# Nanobody Recognition of a Prolyl Hydroxylase Family Protein

A proline in a surface loop is the most distinctive residue of this site, because four separate side chains of the starting binder gathered against it. The target is a prolyl hydroxylase family protein from Burkholderiales, and the sequence shown may be only one domain of it. The binder is a nanobody. Both chains are numbered sequentially as shown.

Target sequence: MYYPTGAGSEPHHDYLAPTNAANRESIARSGQRVSTLVTYLNDVPEGGQTVFPQLGLAVSPIRGNACYFEYGDGKGGVDARSLHASAAVIRGEKWVMTKWMRERRFVAAGSQNSIR

Starting nanobody: QVQLVESGGGLVQAGGSLRLSCAASGSIFRIFFMGWYRQAPGKERELVAAISTGSGSTYYADSVKGRFTISRDNAKNTVYLQMNSLKPEDTAVYYCAAYRNGVDRPYWGQGTQVTVSS

The predicted pose of the binder on its target:
Amino acid sequence: MYYPTGAGSEPHHDYLAPTNAANRESIARSGQRVSTLVTYLNDVPEGGQTVFPQLGLAVSPIRGNACYFEYGDGKGGVDARSLHASAAVIRGEKWVMTKWMRERRFVAAGSQNSIR
Amino acid sequence: QVQLVESGGGLVQAGGSLRLSCAASGSIFRIFFMGWYRQAPGKERELVAAISTGSGSTYYADSVKGRFTISRDNAKNTVYLQMNSLKPEDTAVYYCAAYRNGVDRPYWGQGTQVTVSS
């Protein structure tokens, strides 16, 4: 993902809420998102923190660092503590690699390939 | 640093309204995110509402959606929480927090008591 100067995100969860057809279809196809890994690909001179407002924490984007968080509450819901935002980039730019882990990866990955 | 002063708390009957204010001073030009939190006795502090300084985008806890409104006056460096249709469950100390660039934890105010009687 790429954030130019001035860009960021609103506070959100990565959990796919089943409140629209696109999310319901994505869940049916690939399973629900269960965790996120954000890897910072560059140093951001100013801004671009990953903010977890429920935890009272801002993580600075330093090249090679990563932020991993799970958002299951153990009861089939979403842990409110996983609420996060990307603060606006004040100077420079921000490159991240975002990986969303899905609950159905095990089923899909094993079914097609005896030749790898 | 950043100093935060909350005001506007008090005693109000259920169904009533209050407006909280949080005035920020000090090194405020690098504040990028502000929030209102509350803590009732014996409970953990919880996020009530938040606002980003760039986009003005807002967030609300489910328990307050439709009743509370967060806003910011950039010229006064003040964040407000308009609380309508108050319930006894809203009784808590309300804290303002501000996230400043260069620091990984927010600055906190001292809090203002809100008491909602039935």
């Amino acid at each position: 993902m790429y954030y130019p100067t001035g860009a960021g995100s609103e506070p959100h969860h990565d959990y796919l809420a089943p409140t629209n057809a696109a999310n319901r279809e994505s869940i049916a196809r690939s399973g629900q998102r269960v965790s996120t890994l954000v890897t910072y690909l560059n140093d951001v001179p100013e801004g671009g923190q990953t903010v977890f407002p429920q935890l009272g924490l801002a993580v600075s984007p330093i090249r090679g660092n990563a932020c991993y968080f799970e958002y299951g509450d153990g009861k089939g819901g979403v842990d409110a503590r996983s609420l996060h935002a990307s603060a606006a980039v004040i100077r420079g730019e921000k490159w991240v690699m975002t990986k969303w882990m899905r609950e159905r990866r095990f089923v899909a990955a094993g079914s097609q390939n005896s030749i790898r | 640093q950043v100093q935060l002063v909350e005001s506007g708390g008090g005693l109000v009957q259920a169904g009533g309204s209050l407006r909280l204010s949080c005035a920020a001073s000090g090194s405020i030009f690098r504040i990028f995110f502000m929030g209102w939190y509350r803590q009732a006795p014996g409970k953990e502090r919880e996020l009530v509402a938040a606002i980003s300084t760039g986009s003005g985008s807002t967030y609300y806890a489910d328990s307050v959606k439709g009743r509370f409104t967060i806003s910011r006056d950039n010229a006064k460096n003040t964040v407000y929480l308009q609380m309508n249709s108050l319930k006894p469950e809203d009784t808590a100390v309300y804290y303002c927090a501000a996230y400043r660039n260069g620091v990984d934890r927010p600055y906190w105010g001292q809090g203002t008591q809100v008491t909602v009687s039935s």

The proline is Pro53 of the target. In the starting model, the binder's Phe33, Tyr37, Leu47 and Tyr99 all packed on it. Around it lay a largely nonpolar surface that included the target's Pro11, Val51, Gly56, Leu83 and Ala87, with a few polar or charged residues, such as Glu10, Glu46 and Gln49, at hand. Every structure and outcome here was computed, not measured; the binding effects are plausible, but they remain predictions. In each round, substitutions were made in the parent, the best design up to that point.

Round 1. S57Y in CDR2 was combined with Y99M and D104Y in CDR3. Annotation for the trio: predicted affinity-reducing, so the parent stayed. Ser57 had packed on the target's Glu10, Tyr99 on Val51 and Gly56 with a hydrogen bond to the backbone of Pro53, and Asp104 had paired backbone to backbone with Ala58. The variant's modelled placement was too uncertain to show new contacts. One plausible factor is that methionine has no hydroxyl to replace tyrosine's hydrogen bond, but the three changes cannot be separated.

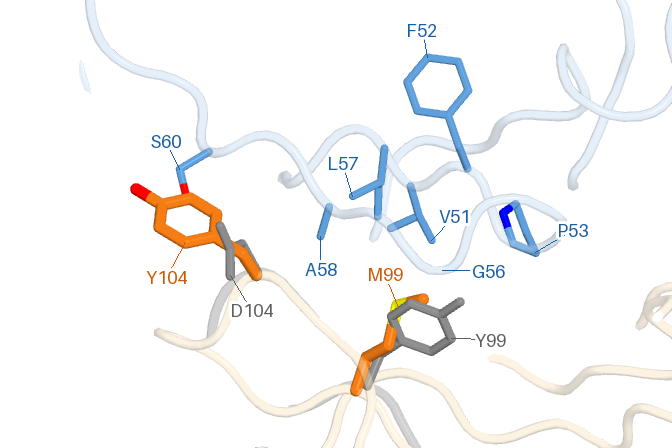
Y99M and D104Y near the target's Val51, Pro53, Gly56 and Ala58, with the old side chains in gray, the new ones in orange and the target's residues in blue. These views use one predicted model apiece and draw its polar contacts as dashes; the text counts only contacts that most of the models share.

Round 2. F32T in CDR1, Y59P in CDR2 and P106S in CDR3 were introduced together. The interface with the target after these substitutions was predicted to be less stable, and the parent was kept. Phe32 had packed on the target's Gln49, Val51 and Ala87, Tyr59 on Pro11 and Leu83, and Pro106 on Gly56. No reliable model of the new contacts emerged. Two aromatic rings were lost at once from a mostly nonpolar surface, which may account for the result.

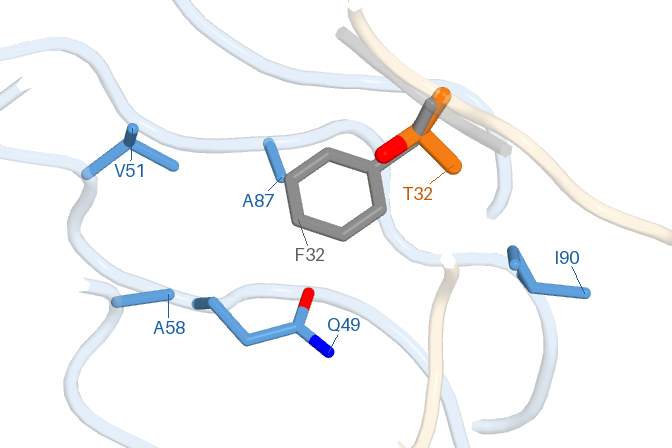
F32T, with the variant laid onto the earlier design's pose, near the target's Gln49, Val51 and Ala87.

Round 3. Y99F was the only substitution, removing one hydroxyl from CDR3. Set against the parent, the variant was predicted to be inferior in binding, and it was not carried forward. Tyr99 had packed on the target's Val51 and Gly56 and had hydrogen-bonded to the backbone of Pro53. The model of the variant was not dependable enough to read its contacts. Phenylalanine keeps the ring but cannot make that hydrogen bond, so its loss is the likeliest explanation.

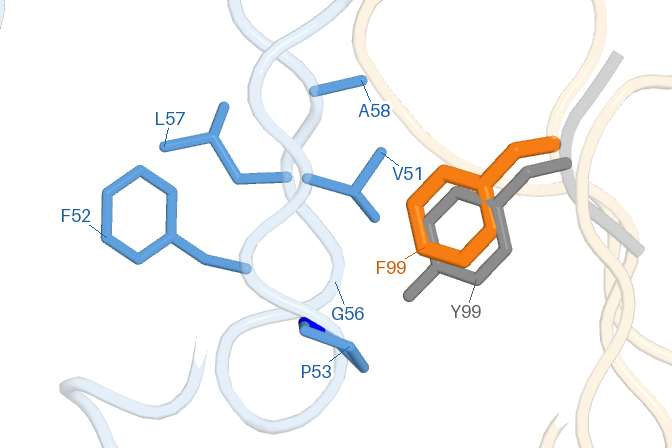
Y99F near the target's Val51, Pro53, Gly56 and Leu57.

Round 4. N101K, also in CDR3, was tested alone. The variant showed poorer predicted binding, and the parent was retained. Asn101 had hydrogen-bonded to the side chain of the target's Gln49. Where the lysine went could not be established with confidence. The smaller, neutral amide may simply have suited Gln49 better than a long, charged chain did, though no contact was available to confirm it.

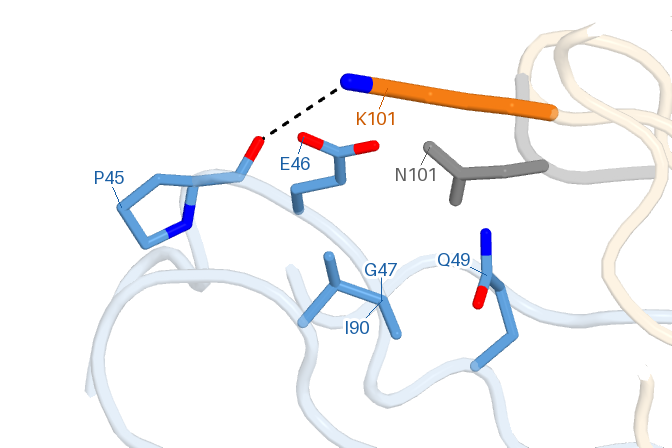
N101K near the target's Glu46, Gly47 and Gln49.

Round 5. Y59W, a single substitution in CDR2, exchanged one aromatic side chain for a larger one. The variant probably bound the target better, according to the prediction, and it became the new parent. Tyr59 had packed on the target's Pro11 and Leu83, and Trp59 packed on the same two residues. The contact list therefore does not itself explain the gain; the broader ring system may have covered more of this nonpolar patch.

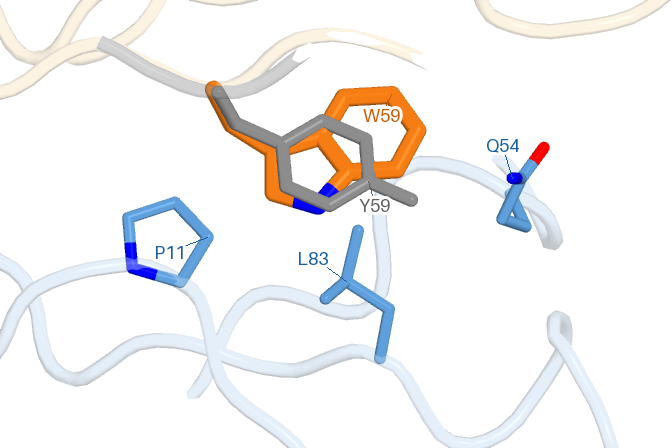
Y59W near the target's Pro11, Gln54 and Leu83.

Round 6. F33W in CDR1, S57I in CDR2 and D104I in CDR3 were added to the Trp59 parent. Annotation for the trio: predicted affinity-reducing, and the parent was unchanged. Phe33 had packed on the target's Pro11, Val51 and Pro53, whereas Trp33 kept only Pro53. Ile57 packed on Glu10, which Ser57 had only grazed, and residue 104 kept its backbone pairing with Ala58. Arg105 lost its hydrogen bond to the backbone of Gly56. The larger ring at position 33 may have fitted less well, but the blame cannot be assigned.

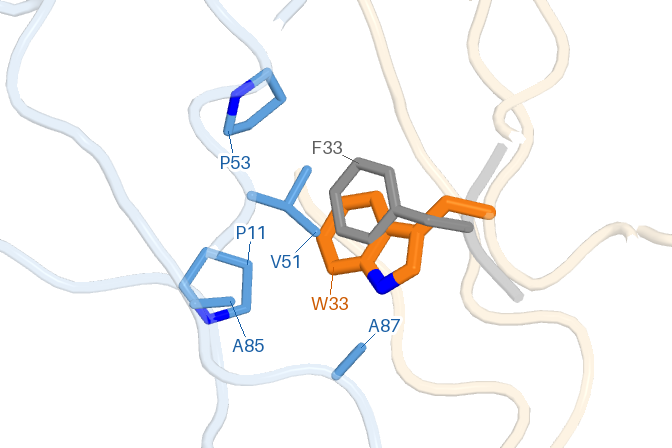
F33W near the target's Pro11, Val51 and Pro53.

Round 7. F33Y in CDR1 and S52D in CDR2 were combined with W59Y, which restored the original tyrosine. The interface with the target after these substitutions was predicted to be far more stable, and the variant became the new parent. Tyr33 packed only on the target's Val51, fewer residues than Phe33 had touched. Ser52 had made no lasting contact, while Asp52 hydrogen-bonded to the backbone of Ala88. Tyr59 still packed on Pro11 and Leu83, and the unchanged Phe32 now reached Ala58. The new polar bond from Asp52 is a reasonable candidate for part of the gain, but no substitution was isolated.

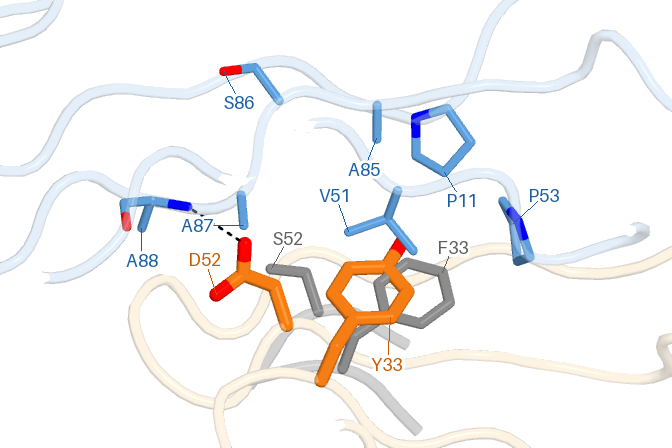
F33Y and S52D near the target's Val51, Ala87 and Ala88.

Round 8. Y99F, N101K and D104T, all in CDR3, were introduced together. Set against the parent, the variant was predicted to be indistinguishable in binding, so the parent stayed. Phe99 held the packing of Tyr99 on the target's Val51, Gly56 and Leu57; in this parent, the tyrosine's bond to Pro53 was no longer seen. Lys101 gave up the hydrogen bond to Gln49 for slight contact with Pro45, Glu46 and Gln49. Thr104 kept both the packing on Leu57 and the backbone pairing with Ala58. Arg105 lost its bond to Gly56, while Arg45 gained a backbone hydrogen bond to Gln54. These gains and losses may have offset one another.

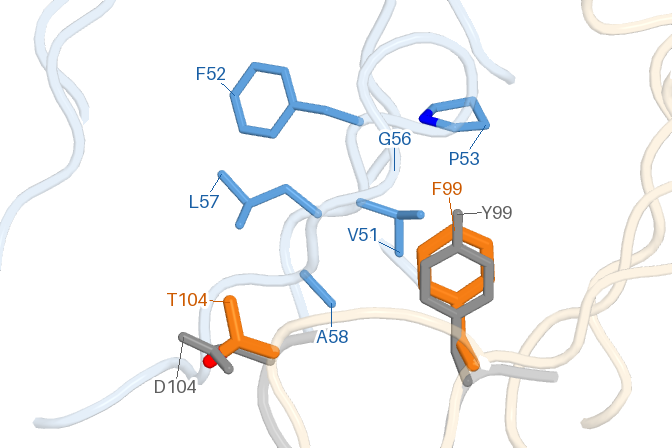
Y99F and D104T near the target's Val51, Gly56, Leu57 and Ala58.

Round 9. F32L in CDR1, Y59F in CDR2 and D104Y in CDR3 were combined. The variant showed much poorer predicted binding, and it was set aside. Phe32 had packed on the target's Gln49, Val51, Ala58 and Ala87, Tyr59 on Pro11 and Leu83, and Asp104 on Leu57 with its backbone pairing to Ala58. The whole binder moved in the model, and none of the three new side chains kept a lasting contact. Asn101 and Arg105 also lost their hydrogen bonds. Replacing an aromatic ring with leucine at position 32 may have contributed.

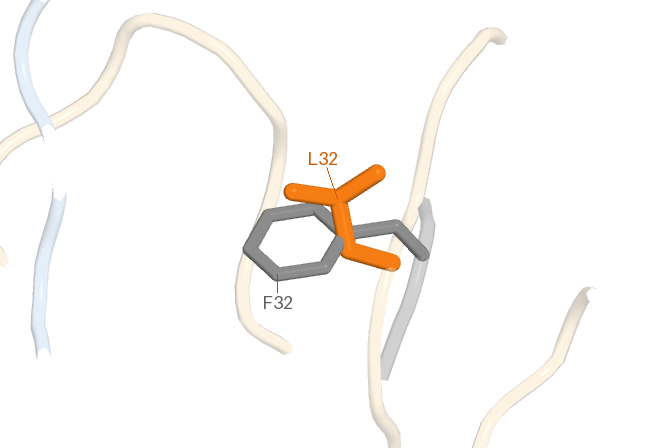
F32L, with the old binder laid onto the new pose, where no target residue lies close enough to be drawn.

Round 10. Y33G in CDR1, S57W in CDR2 and P106S in CDR3 were made together. The variant probably bound the target much worse, according to the prediction, and the parent remained in place. Tyr33 had packed on the target's Val51 and Pro106 on Gly56, while Ser57 had only brushed Glu10. The variant's pose was too doubtful for its contacts to be described. Glycine has no side chain with which to replace the tyrosine's packing, a likely part of the loss.

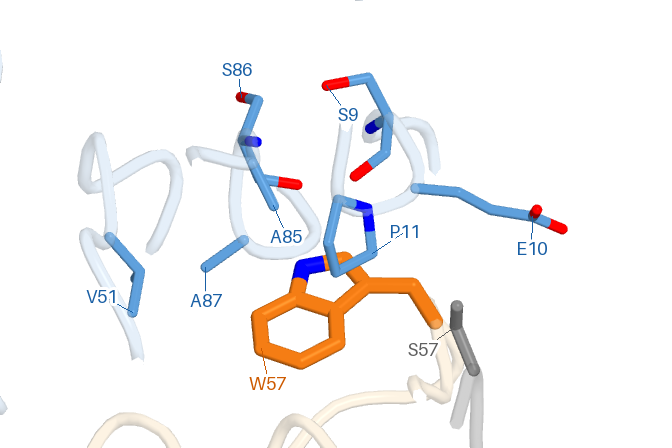
S57W near the target's Ser9, Glu10 and Pro11.

Round 11. D52S and S57Q in CDR2 were joined by N101S in CDR3. Annotation for the trio: predicted strongly affinity-reducing, and the parent was kept. Asp52 had hydrogen-bonded to the backbone of the target's Ala88, Asn101 to the side chain of Gln49, and Ser57 had touched Glu10 only lightly. The new arrangement could not be modelled reliably. Two polar anchors were altered at once, which may explain the size of the drop without showing which mattered more.

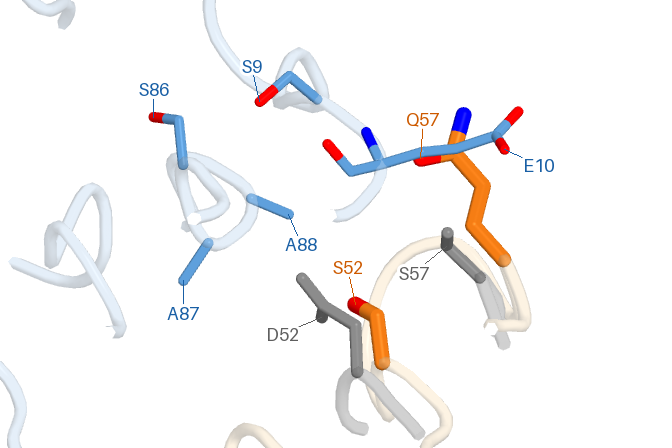
S57Q and D52S near the target's Glu10, Ala87 and Ala88.

Round 12. F32Y in CDR1, Y59W in CDR2 and Y99R in CDR3 were introduced. The interface with the target after these substitutions was predicted to be far less stable, and the parent did not change. Phe32 had packed on the target's Gln49, Val51, Ala58 and Ala87, Tyr59 on Pro11 and Leu83, and Tyr99 on Val51, Gly56 and Leu57. No trustworthy contacts were available for the variant. Arginine would have set a positive charge against the nonpolar patch beneath residue 99, a probable handicap.

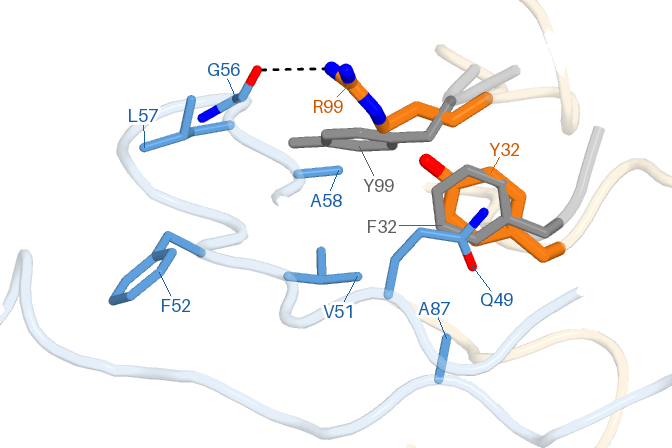
Y99R and F32Y near the target's Val51, Gly56, Leu57 and Ala87.

Round 13. G54D in CDR2 was tested alone. Set against the parent, the variant was predicted to be inferior in binding, and the parent was retained. Gly54 had lightly touched the target's Ala88 and Ile90, while Asp54 packed on Ile90. Arg30 of the binder also gained a salt bridge with Glu46, so the contacts alone would not have suggested a loss. A charged side chain resting on a nonpolar isoleucine may have cost more than the new contacts returned.

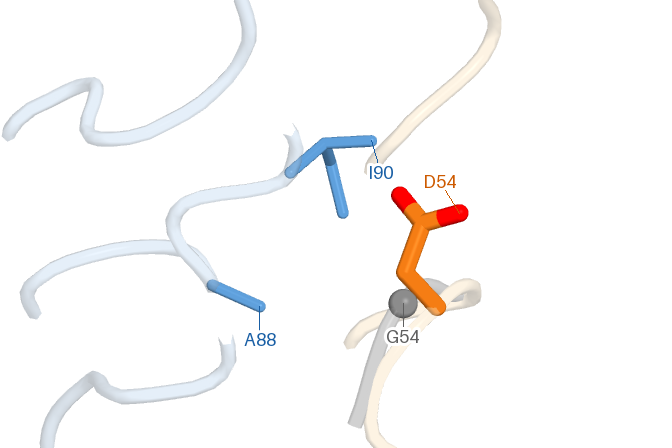
G54D near the target's Ala88 and Ile90.

Round 14. F32W in CDR1 was combined with D52Y and Y59K in CDR2. The variant showed much poorer predicted binding, and it was not carried forward. Phe32 had packed on the target's Gln49, Val51, Ala58 and Ala87, Asp52 had hydrogen-bonded to the backbone of Ala88, and Tyr59 had packed on Pro11 and Leu83. The replacements could not be placed with confidence. Lysine lacks the ring that had covered Pro11 and Leu83, which may be one cause among several.

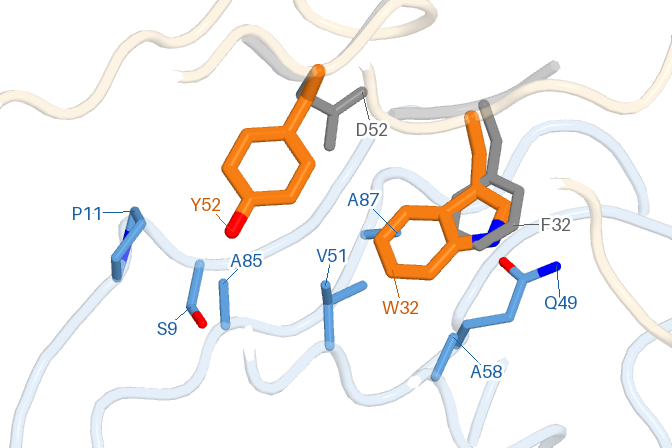
F32W and D52Y, with the variant laid onto the earlier design's pose, near the target's Gln49, Val51 and Ala87.

Round 15. S57T and Y59F in CDR2 were made with R105I in CDR3. The variant bound the target about equally, probably, by the same kind of prediction, and the parent stayed. Thr57 packed on the target's Glu10, which Ser57 had barely met. Phe59 kept the packing on Pro11 and Leu83. Ile105 lost the hydrogen bond to the backbone of Gly56 and only skimmed that residue. The ring at position 59 seems to matter more than its hydroxyl.

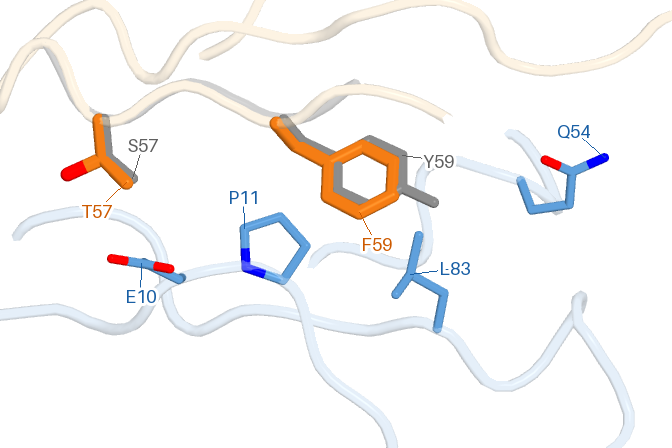
Y59F and S57T near the target's Glu10, Pro11 and Leu83.

Round 16. F32V in CDR1 was combined with S55F and S57N in CDR2. Annotation for the trio: predicted strongly affinity-reducing, and the parent was unchanged. Phe32 had packed on the target's Gln49, Val51, Ala58 and Ala87, but Val32 made only faint contact with Gly47, Gln49, Ala87 and Ile90. Phe55 packed on Gly6 and Ala88, Asn57 held no lasting contact, and Asn101 gained a hydrogen bond to the backbone of Gly47. The smaller valine probably left much of the phenylalanine's surface unfilled.

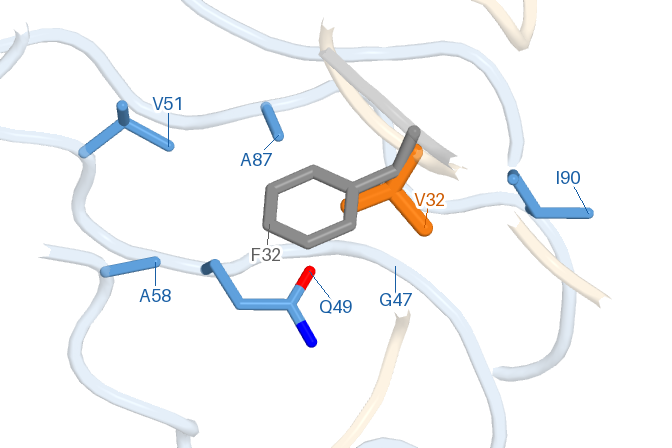
F32V near the target's Gln49, Val51, Ala58 and Ala87.

The overall best was the round 7 design, which differed from the starting nanobody by F33Y and S52D and was predicted to bind far better.

Final nanobody: QVQLVESGGGLVQAGGSLRLSCAASGSIFRIFYMGWYRQAPGKERELVAAIDTGSGSTYYADSVKGRFTISRDNAKNTVYLQMNSLKPEDTAVYYCAAYRNGVDRPYWGQGTQVTVSS

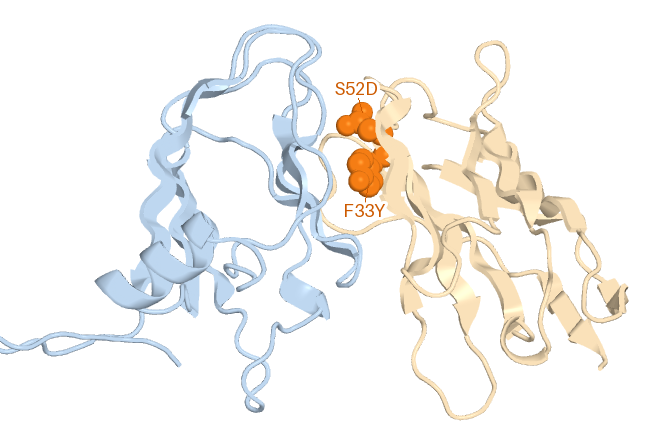
The whole final complex, with the target in pale blue, the binder in pale orange and the side chains that differ from the start, Tyr33 and Asp52, as orange spheres.

What this target wants from a binder, as far as the predictions go, is aromatic cover over its nonpolar surface and a few well-placed polar bonds. Position 32 favored phenylalanine: threonine, leucine, tyrosine, tryptophan and valine all appeared in weaker variants, though never alone. Position 59 favored an aromatic ring. Tryptophan helped in the starting design, and phenylalanine was tolerated in one combination. Position 99 also favored an aromatic ring; the value of its hydroxyl depended on the parent. At position 33, tyrosine belonged to the best design, while tryptophan and glycine came with losses.

Asp52, bonded to the backbone of the target's Ala88, was favored over serine and tyrosine, always in combinations. Asn101 suited Gln49, although lysine was tolerated in one later set. At position 104 the backbone pairing with Ala58 did not require aspartate, since threonine passed in a neutral set; tyrosine and isoleucine appeared only in weaker ones. Tyr37 and Leu47, which packed on Pro53, were never varied and are best kept by default.

The predictions advise most clearly against an acid at position 54, beside Ile90. They also counsel caution, with less certainty, about charge at position 99, loss of the ring at position 59 and replacement of Pro106 by serine.